Questions and answers on a minibinder for a VOC domain-containing protein

The target is a VOC domain-containing protein from Mucilaginibacter, and the sequence shown may be one domain of it: MLNYKRLDHVYISVPPDKVHDADLFYTRVMGFVPTYRPSVFNSSKGYWYQLPGVELHIGTEDGTPLSKQHFAMEVNDIKAAREHLIANGVQICEEVAIPGRERFTFKDPFGNRIEFLEYDR
The binder is a minibinder of 91 residues, and its starting sequence is: MSLEDLIEELQEELKSLESAEALDAFAEEVVRRIEEALREAGEENPADNEELEEFLERYSDELSAEAIKHYLASYLRQRLAEVRREARAAQ

Modelled complex:
Amino acid sequence: MLNYKRLDHVYISVPPDKVHDADLFYTRVMGFVPTYRPSVFNSSKGYWYQLPGVELHIGTEDGTPLSKQHFAMEVNDIKAAREHLIANGVQICEEVAIPGRERFTFKDPFGNRIEFLEYDR
Amino acid sequence: MSLEDLIEELQEELKSLESAEALDAFAEEVVRRIEEALREAGEENPADNEELEEFLERYSDELSAEAIKHYLASYLRQRLAEVRREARAAQ
């Protein structure tokens, strides 16, 4: 029997020459909180962030992300989040409606897809 | 004092700090004290302060006190785990 405690982290990659740009996007636009990345990864650049209950790990990889793969964040005010992303130059992608929630997706500047959602009260 | 004792002391000191200014000053002190302790012990670990120094250069003026405190706590926790693992391996 596999017994799980929680999802510990999610990993995404950005091109090696864009890793610092990724840090700016994820801290300044997304508001993610940096967390310490252990020094055992001394041969590569990367950044780790603390999200509610899970970490996001950013590393490097050449190539383009697959267009459908993503992670999703439940946000407190999806209309305000949409306006914030638009104000920061992020293009919003409308998605097929799912009863019981509002949602949309967008891509970070490196092609990684992210979904925001807010469940109906 | 041992590196383990130093890190535990730093973790305790961190708990009482609340302002961004105090946390920035503490982070600089952490870099200095750990680096000095490693030199006194004759150990060279090139990864032990580089990430923290880069954090200070990039973020300290831009993050809230809570975010800085979180980062420092995460750093000290990881360093303590590494030091304890090395001590057990040396037995």
All structures and effects discussed here are computed by a structural model; they are plausible, but nobody has measured them.

Q: The starting design is our first template. Its Tyr71, in helix 4, packs against the target's Pro34, Thr35 and Tyr36. What verdict would you give Y71F for binding the target?

A: Unfavourable; predicted binding goes down, and the template stays. The change keeps the aromatic ring and removes only the hydroxyl. The model cannot place Phe71 with confidence, so there are no new contacts to set beside the old ones. The likely inference is that this spot needs the polar hydroxyl as well as the ring.

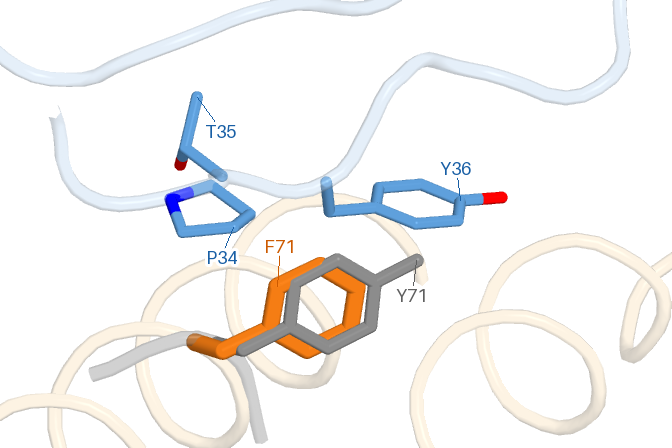
Y71F in close-up, with the old side chain in gray, the new one in orange, and the target's Pro34, Thr35 and Tyr36 in blue. Each close-up shows one of several predicted models, with close polar atoms joined by dashes; the text counts only contacts that most of the models share.

Q: Tyr59, in helix 3, hydrogen-bonds to the target's Asp23 and packs on Asp23, Thr27 and Pro34. If we swap in the Y59K variant, does the binder hold onto the target any differently?

A: Yes, it is predicted to hold on better, and this mutant becomes the template. Lys59 gives up the tyrosine's packing but forms a salt bridge with Asp23. The binder's Arg58 loses its own salt bridge with Asp23 and packs on the target's His20 instead. A positive charge plausibly suits the acidic Asp23 better than a neutral ring does.

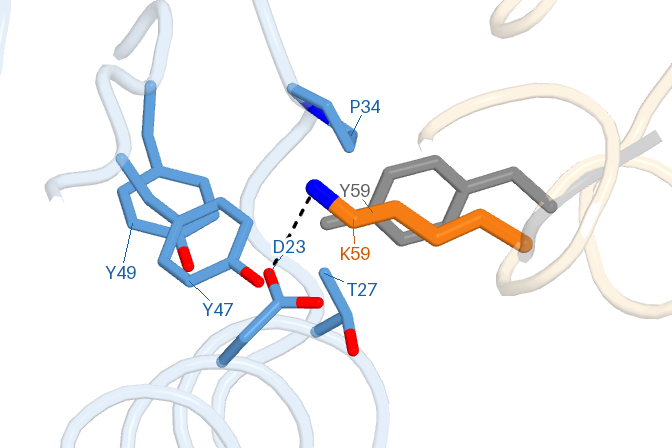
Y59K in close-up, with the target's Asp23, Thr27, Pro34, Tyr47 and Tyr49.

Q: Gln78, in helix 4, packs on the target's Tyr36 and Pro38. Is binding lost with Q78Y?

A: No, it is preserved, according to the model; the mutant ranks about level with the template, which stays as it was. Tyr78 packs on the same two residues, Tyr36 and Pro38. With the contacts unchanged, a flat result is no surprise, although a larger aromatic side chain might have been expected to add something.

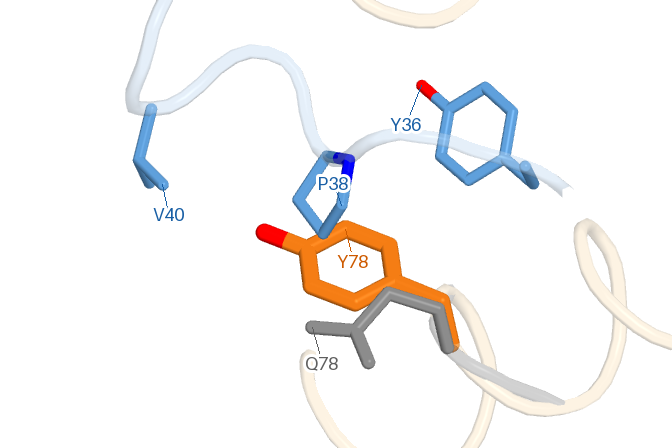
Q78Y in close-up, with the target's Tyr36, Pro38 and Val40.

Q: Tyr75, also in helix 4, packs on the target's Tyr36. What verdict would you give Y75Q for binding the target?

A: Strongly unfavourable; predicted binding drops a long way, and the template is kept. Glutamine is polar and has no ring, and the model finds no dependable position for it. The inference is that a polar chain is a poor replacement for an aromatic one against Tyr36.

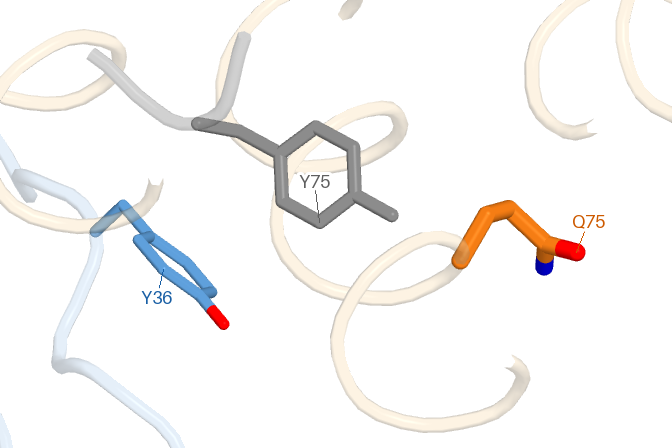
Y75Q in close-up, with the variant laid onto the earlier design's pose and the target's Tyr36 shown.

Q: Stay at that position, where tyrosine packs on the target's Tyr36, and try a charged side chain. If we swap in the Y75K variant, does the binder hold onto the target any differently?

A: Yes, it loses much of its hold in the prediction, and the template does not change. Lys75 has no reliable modelled placement either. Lysine is long enough to reach, but it brings a charge where the template has a ring, and that probably suits Tyr36 badly.

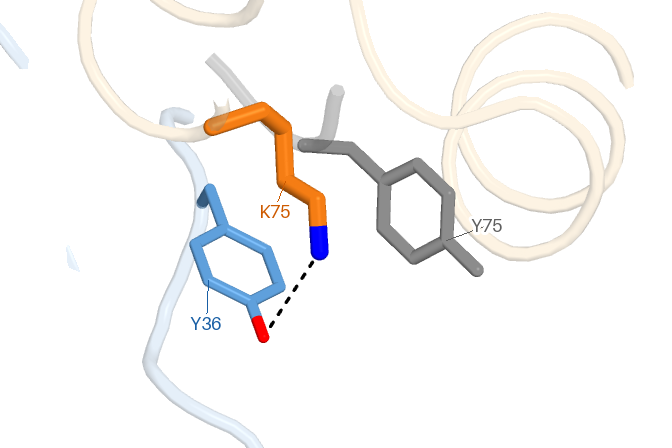
Y75K in close-up, with the target's Tyr36.

Q: Back in helix 3, Lys59 now makes a salt bridge with the target's Asp23. Is binding lost with K59E?

A: Yes, predicted binding declines sharply, and the template keeps its lysine. The change reverses the charge, and the model cannot settle where Glu59 sits. The simplest inference is repulsion: a negative side chain would face the negative Asp23.

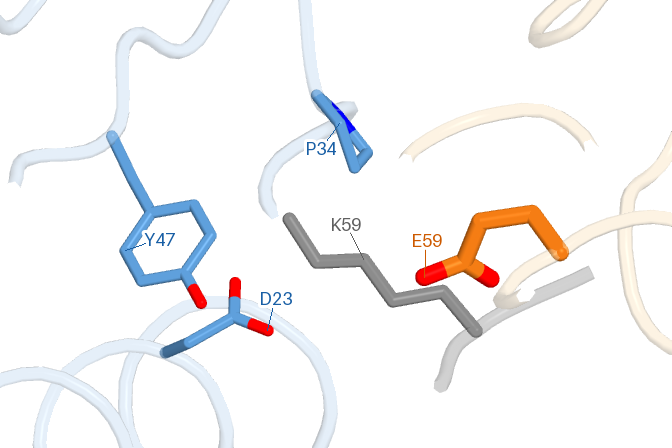
K59E in close-up, with the target's Asp23, Pro34 and Tyr47.

Q: Now take the side chain at 59 away altogether, leaving nothing to pair with Asp23. What verdict would you give K59G for binding the target?

A: Unfavourable; predicted binding goes down, and the template stands. Gly59 keeps no steady contact with the target. Arg58 recovers its salt bridge with Asp23 and packs on Tyr47, but it leaves His20, and the binder's Leu63 no longer packs on Pro34. Arg58 seemingly cannot make up for the missing lysine.

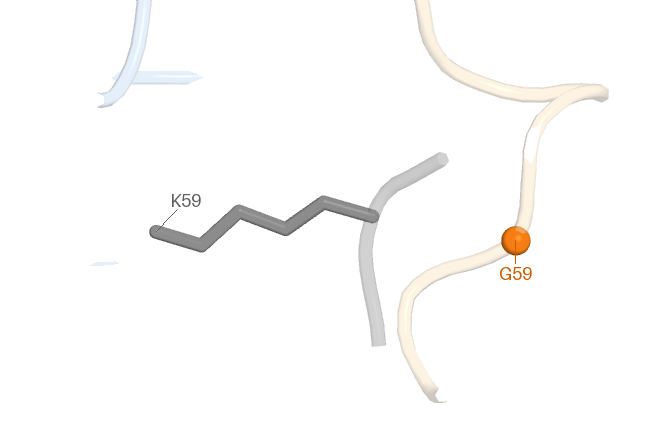
K59G in close-up, with the old binder laid onto the new pose and no target residue near enough to be drawn.

Q: Return to Tyr71, which packs on the target's Pro34, Thr35 and Tyr36, but this time in a template that carries Lys59. If we swap in the Y71F variant, does the binder hold onto the target any differently?

A: Yes, it is predicted to lose its hold, and by a large margin; the template remains. Once more the model has no confident position for Phe71. The ring is still there and the hydroxyl is not, so the earlier inference holds in this background too: the polar group seems to matter.

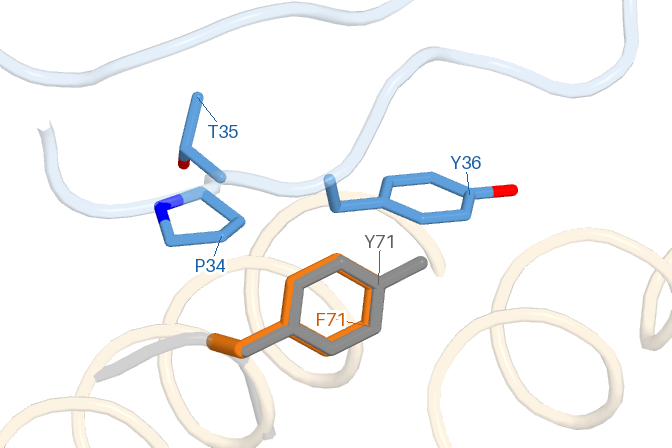
Y71F in close-up on the Lys59 template, with the target's Pro34, Thr35 and Tyr36.

Q: Do the same to Tyr75, removing its hydroxyl and leaving the ring that packs on the target's Tyr36. Is binding lost with Y75F?

A: Yes, binding declines in the prediction, and the template is retained. Phe75 still packs on Tyr36, while Arg58 swaps its contact with His20 for a salt bridge with Asp23 and packing on Tyr47. Since the ring's contact survives, the missing hydroxyl is the likelier cause, though no hydrogen bond from it was seen.

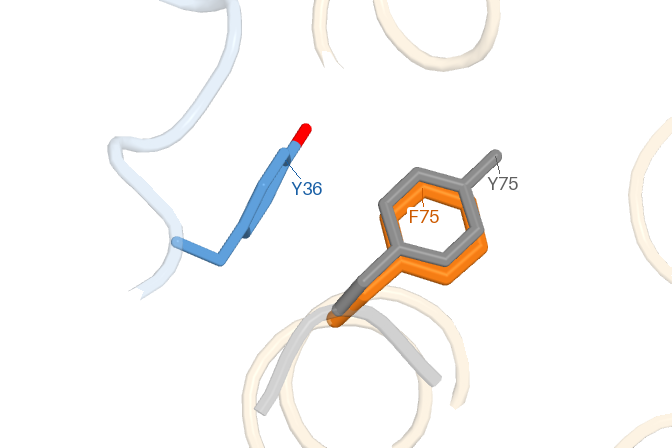
Y75F in close-up, with the target's Tyr36.

Q: Gln78 packs on the target's Tyr36 and Pro38. What verdict would you give Q78K for binding the target?

A: Strongly unfavourable; predicted binding falls far, and the template keeps Gln78. Lys78 looks busy: it packs on Tyr36, hydrogen-bonds to that residue's backbone and forms a salt bridge with the target's Glu55. The binder's Glu51 also packs on Arg37. Yet Lys78 leaves Pro38, the binder's Phe55 leaves Pro34, and His70 drops its hydrogen bond to Thr35. Perhaps those losses outweigh the new charged contact.

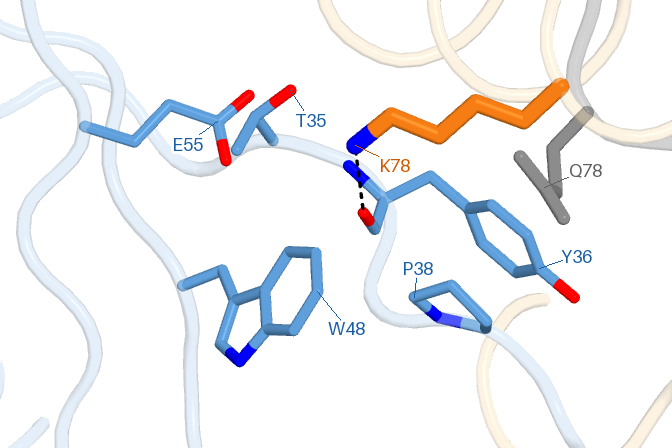
Q78K in close-up, with the target's Thr35, Tyr36, Pro38, Trp48 and Glu55.

Q: Ala67, in helix 4, comes only just within reach of the target's Val33. If we swap in the A67L variant, does the binder hold onto the target any differently?

A: Yes, it loses a great deal of hold in the model's estimate, and the template stays. Leucine is greasy, like Val33, but much bulkier than alanine, and it gets no trustworthy placement. Crowding is the natural inference.

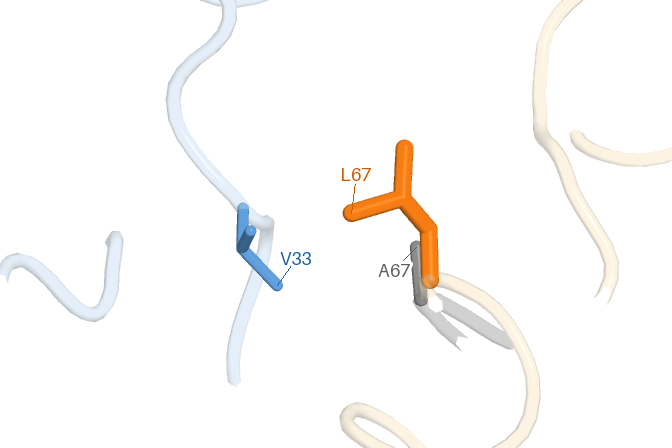
A67L in close-up, with the target's Val33.

Q: Glu51, in helix 3, packs on the target's Tyr36 and makes a salt bridge with Arg37. Is binding lost with E51N?

A: No, it is gained, by the model's reckoning, and this mutant is the new template. Asn51 gives up the salt bridge but still packs on Tyr36, and it hydrogen-bonds to the backbone of Arg37 and to Asn42. The backbone of the binder's Asp48 also gains a hydrogen bond to Tyr36. A short, neutral, polar side chain seems to serve this spot better than a charged one.

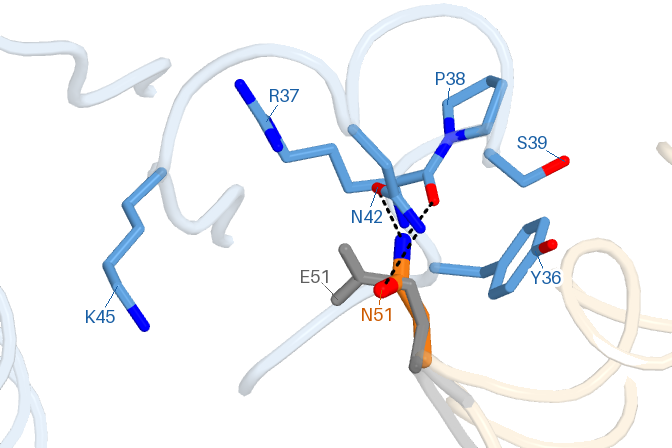
E51N in close-up, with the target's Tyr36, Arg37, Pro38, Ser39, Asn42 and Lys45.

Q: Arg85 lies in helix 4 and has no steady contact with the target. What verdict would you give R85Y for binding the target?

A: Strongly unfavourable; predicted binding drops markedly, and the template is unchanged. Tyr85 does not touch the target steadily either. The one recorded loss is the hydrogen bond from Asp48's backbone to Tyr36. The contacts do not explain so large an effect.

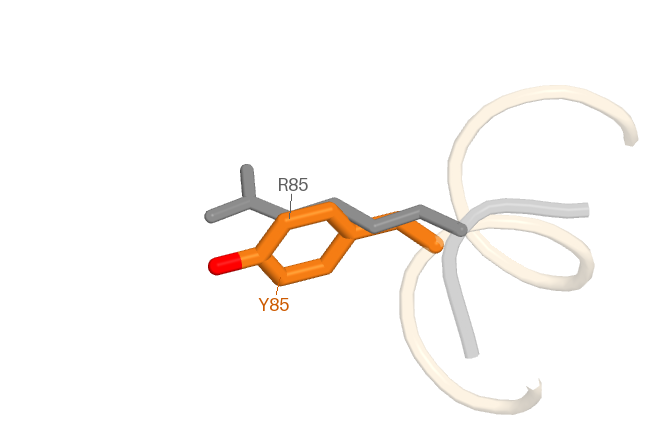
R85Y in close-up, with no target residue near enough to be drawn.

Q: Tyr75 still packs on the target's Tyr36. If we swap in the Y75L variant, a greasy side chain without a ring, does the binder hold onto the target any differently?

A: Yes, much of its predicted hold goes, and the template keeps Tyr75. The model gives Leu75 no firm position. Greasiness alone does not seem to be enough here; the aromatic ring appears to matter.

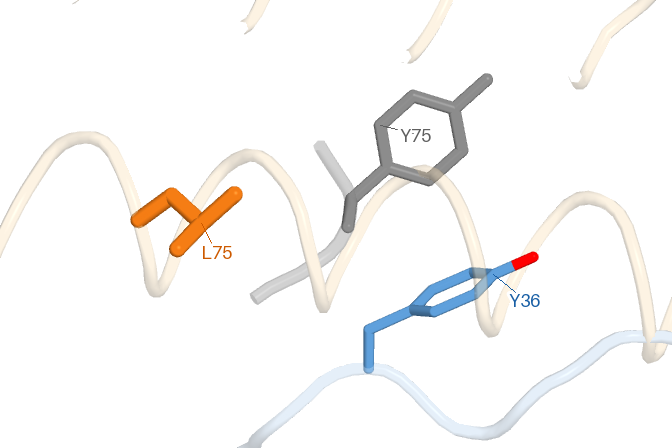
Y75L in close-up, with the variant laid onto the earlier design's pose and the target's Tyr36 shown.

Q: Gln78 comes up again, packing on the target's Tyr36 and Pro38, now in a template with Asn51. Is binding lost with Q78Y?

A: No, it is gained, on the model's prediction, and this mutant becomes the template. Tyr78 itself packs on Tyr36 and Pro38, just as glutamine does. The difference shows up elsewhere: Asp48 now packs on and hydrogen-bonds to Tyr36, and hydrogen-bonds to the backbone of Ser39. In exchange, Asn51 loses its bond to Arg37's backbone and Glu54 loses one to Tyr47. The benefit seems to depend on the background.

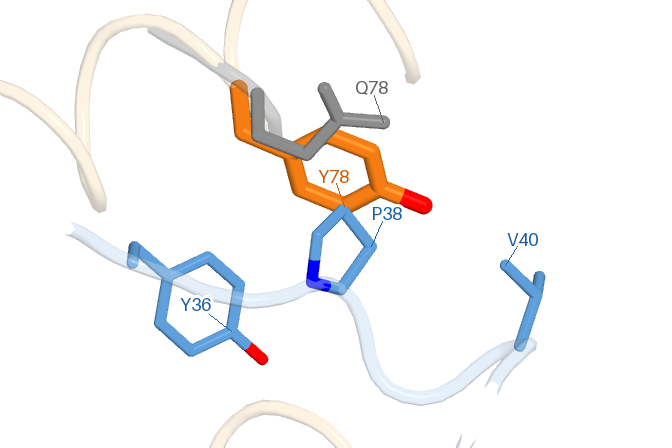
Q78Y in close-up on the Asn51 template, with the target's Tyr36, Pro38 and Val40.

Q: Ala47, in helix 3, lightly brushes the target's Ser39 and Asn42. What verdict would you give A47G for binding the target?

A: Unfavourable; predicted binding goes down, and the template stays. Gly47 has no steady contact. Glu50 gains a hydrogen bond to Asn42, Asn51 one to Arg37's backbone, and Glu54 one to Tyr47, but Asp48 loses its contacts with Tyr36 and Ser39. Even alanine's small side chain may therefore be worth keeping.

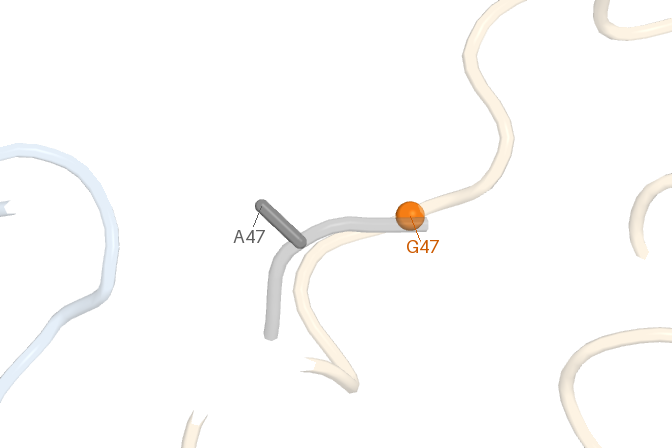
A47G in close-up, with the old binder laid onto the new pose and no target residue near enough to be drawn.

The best design is therefore the last template, which carries Y59K, E51N and Q78Y and is predicted to bind far better than the start: MSLEDLIEELQEELKSLESAEALDAFAEEVVRRIEEALREAGEENPADNENLEEFLERKSDELSAEAIKHYLASYLRYRLAEVRREARAAQ

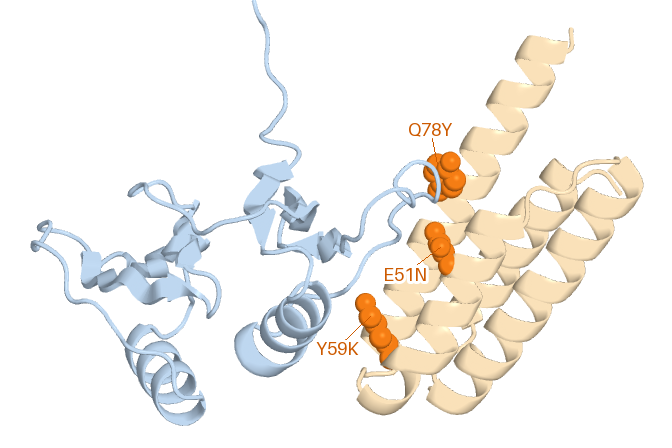
The whole final complex, with the target in pale blue, the binder in pale orange, and the side chains that differ from the start as orange spheres.

So what does this target want from a binder? The predictions favor tyrosines at 71 and 75, set against the target's Pro34, Thr35 and Tyr36. Phenylalanine is worse at both positions, and at 75 glutamine, lysine and leucine all fare much worse, so keep both the ring and the hydroxyl. At 59, facing Asp23, they favor a positive lysine over tyrosine or glycine, and glutamate is to be avoided.

At 51, near Tyr36 and Asn42, neutral asparagine is preferred to glutamate. At 78, beside Tyr36 and Pro38, tyrosine is level with glutamine in one background and better once Asn51 is present, while lysine is poor. Keep 67 small and leave alanine at 47. Arg85 is best left alone too, for reasons the contacts do not show. Glu62 with Arg28, Leu63 with Pro34, and His70 and Ser74 with Thr35 complete the modelled interface; they were never varied, so their importance remains an open question.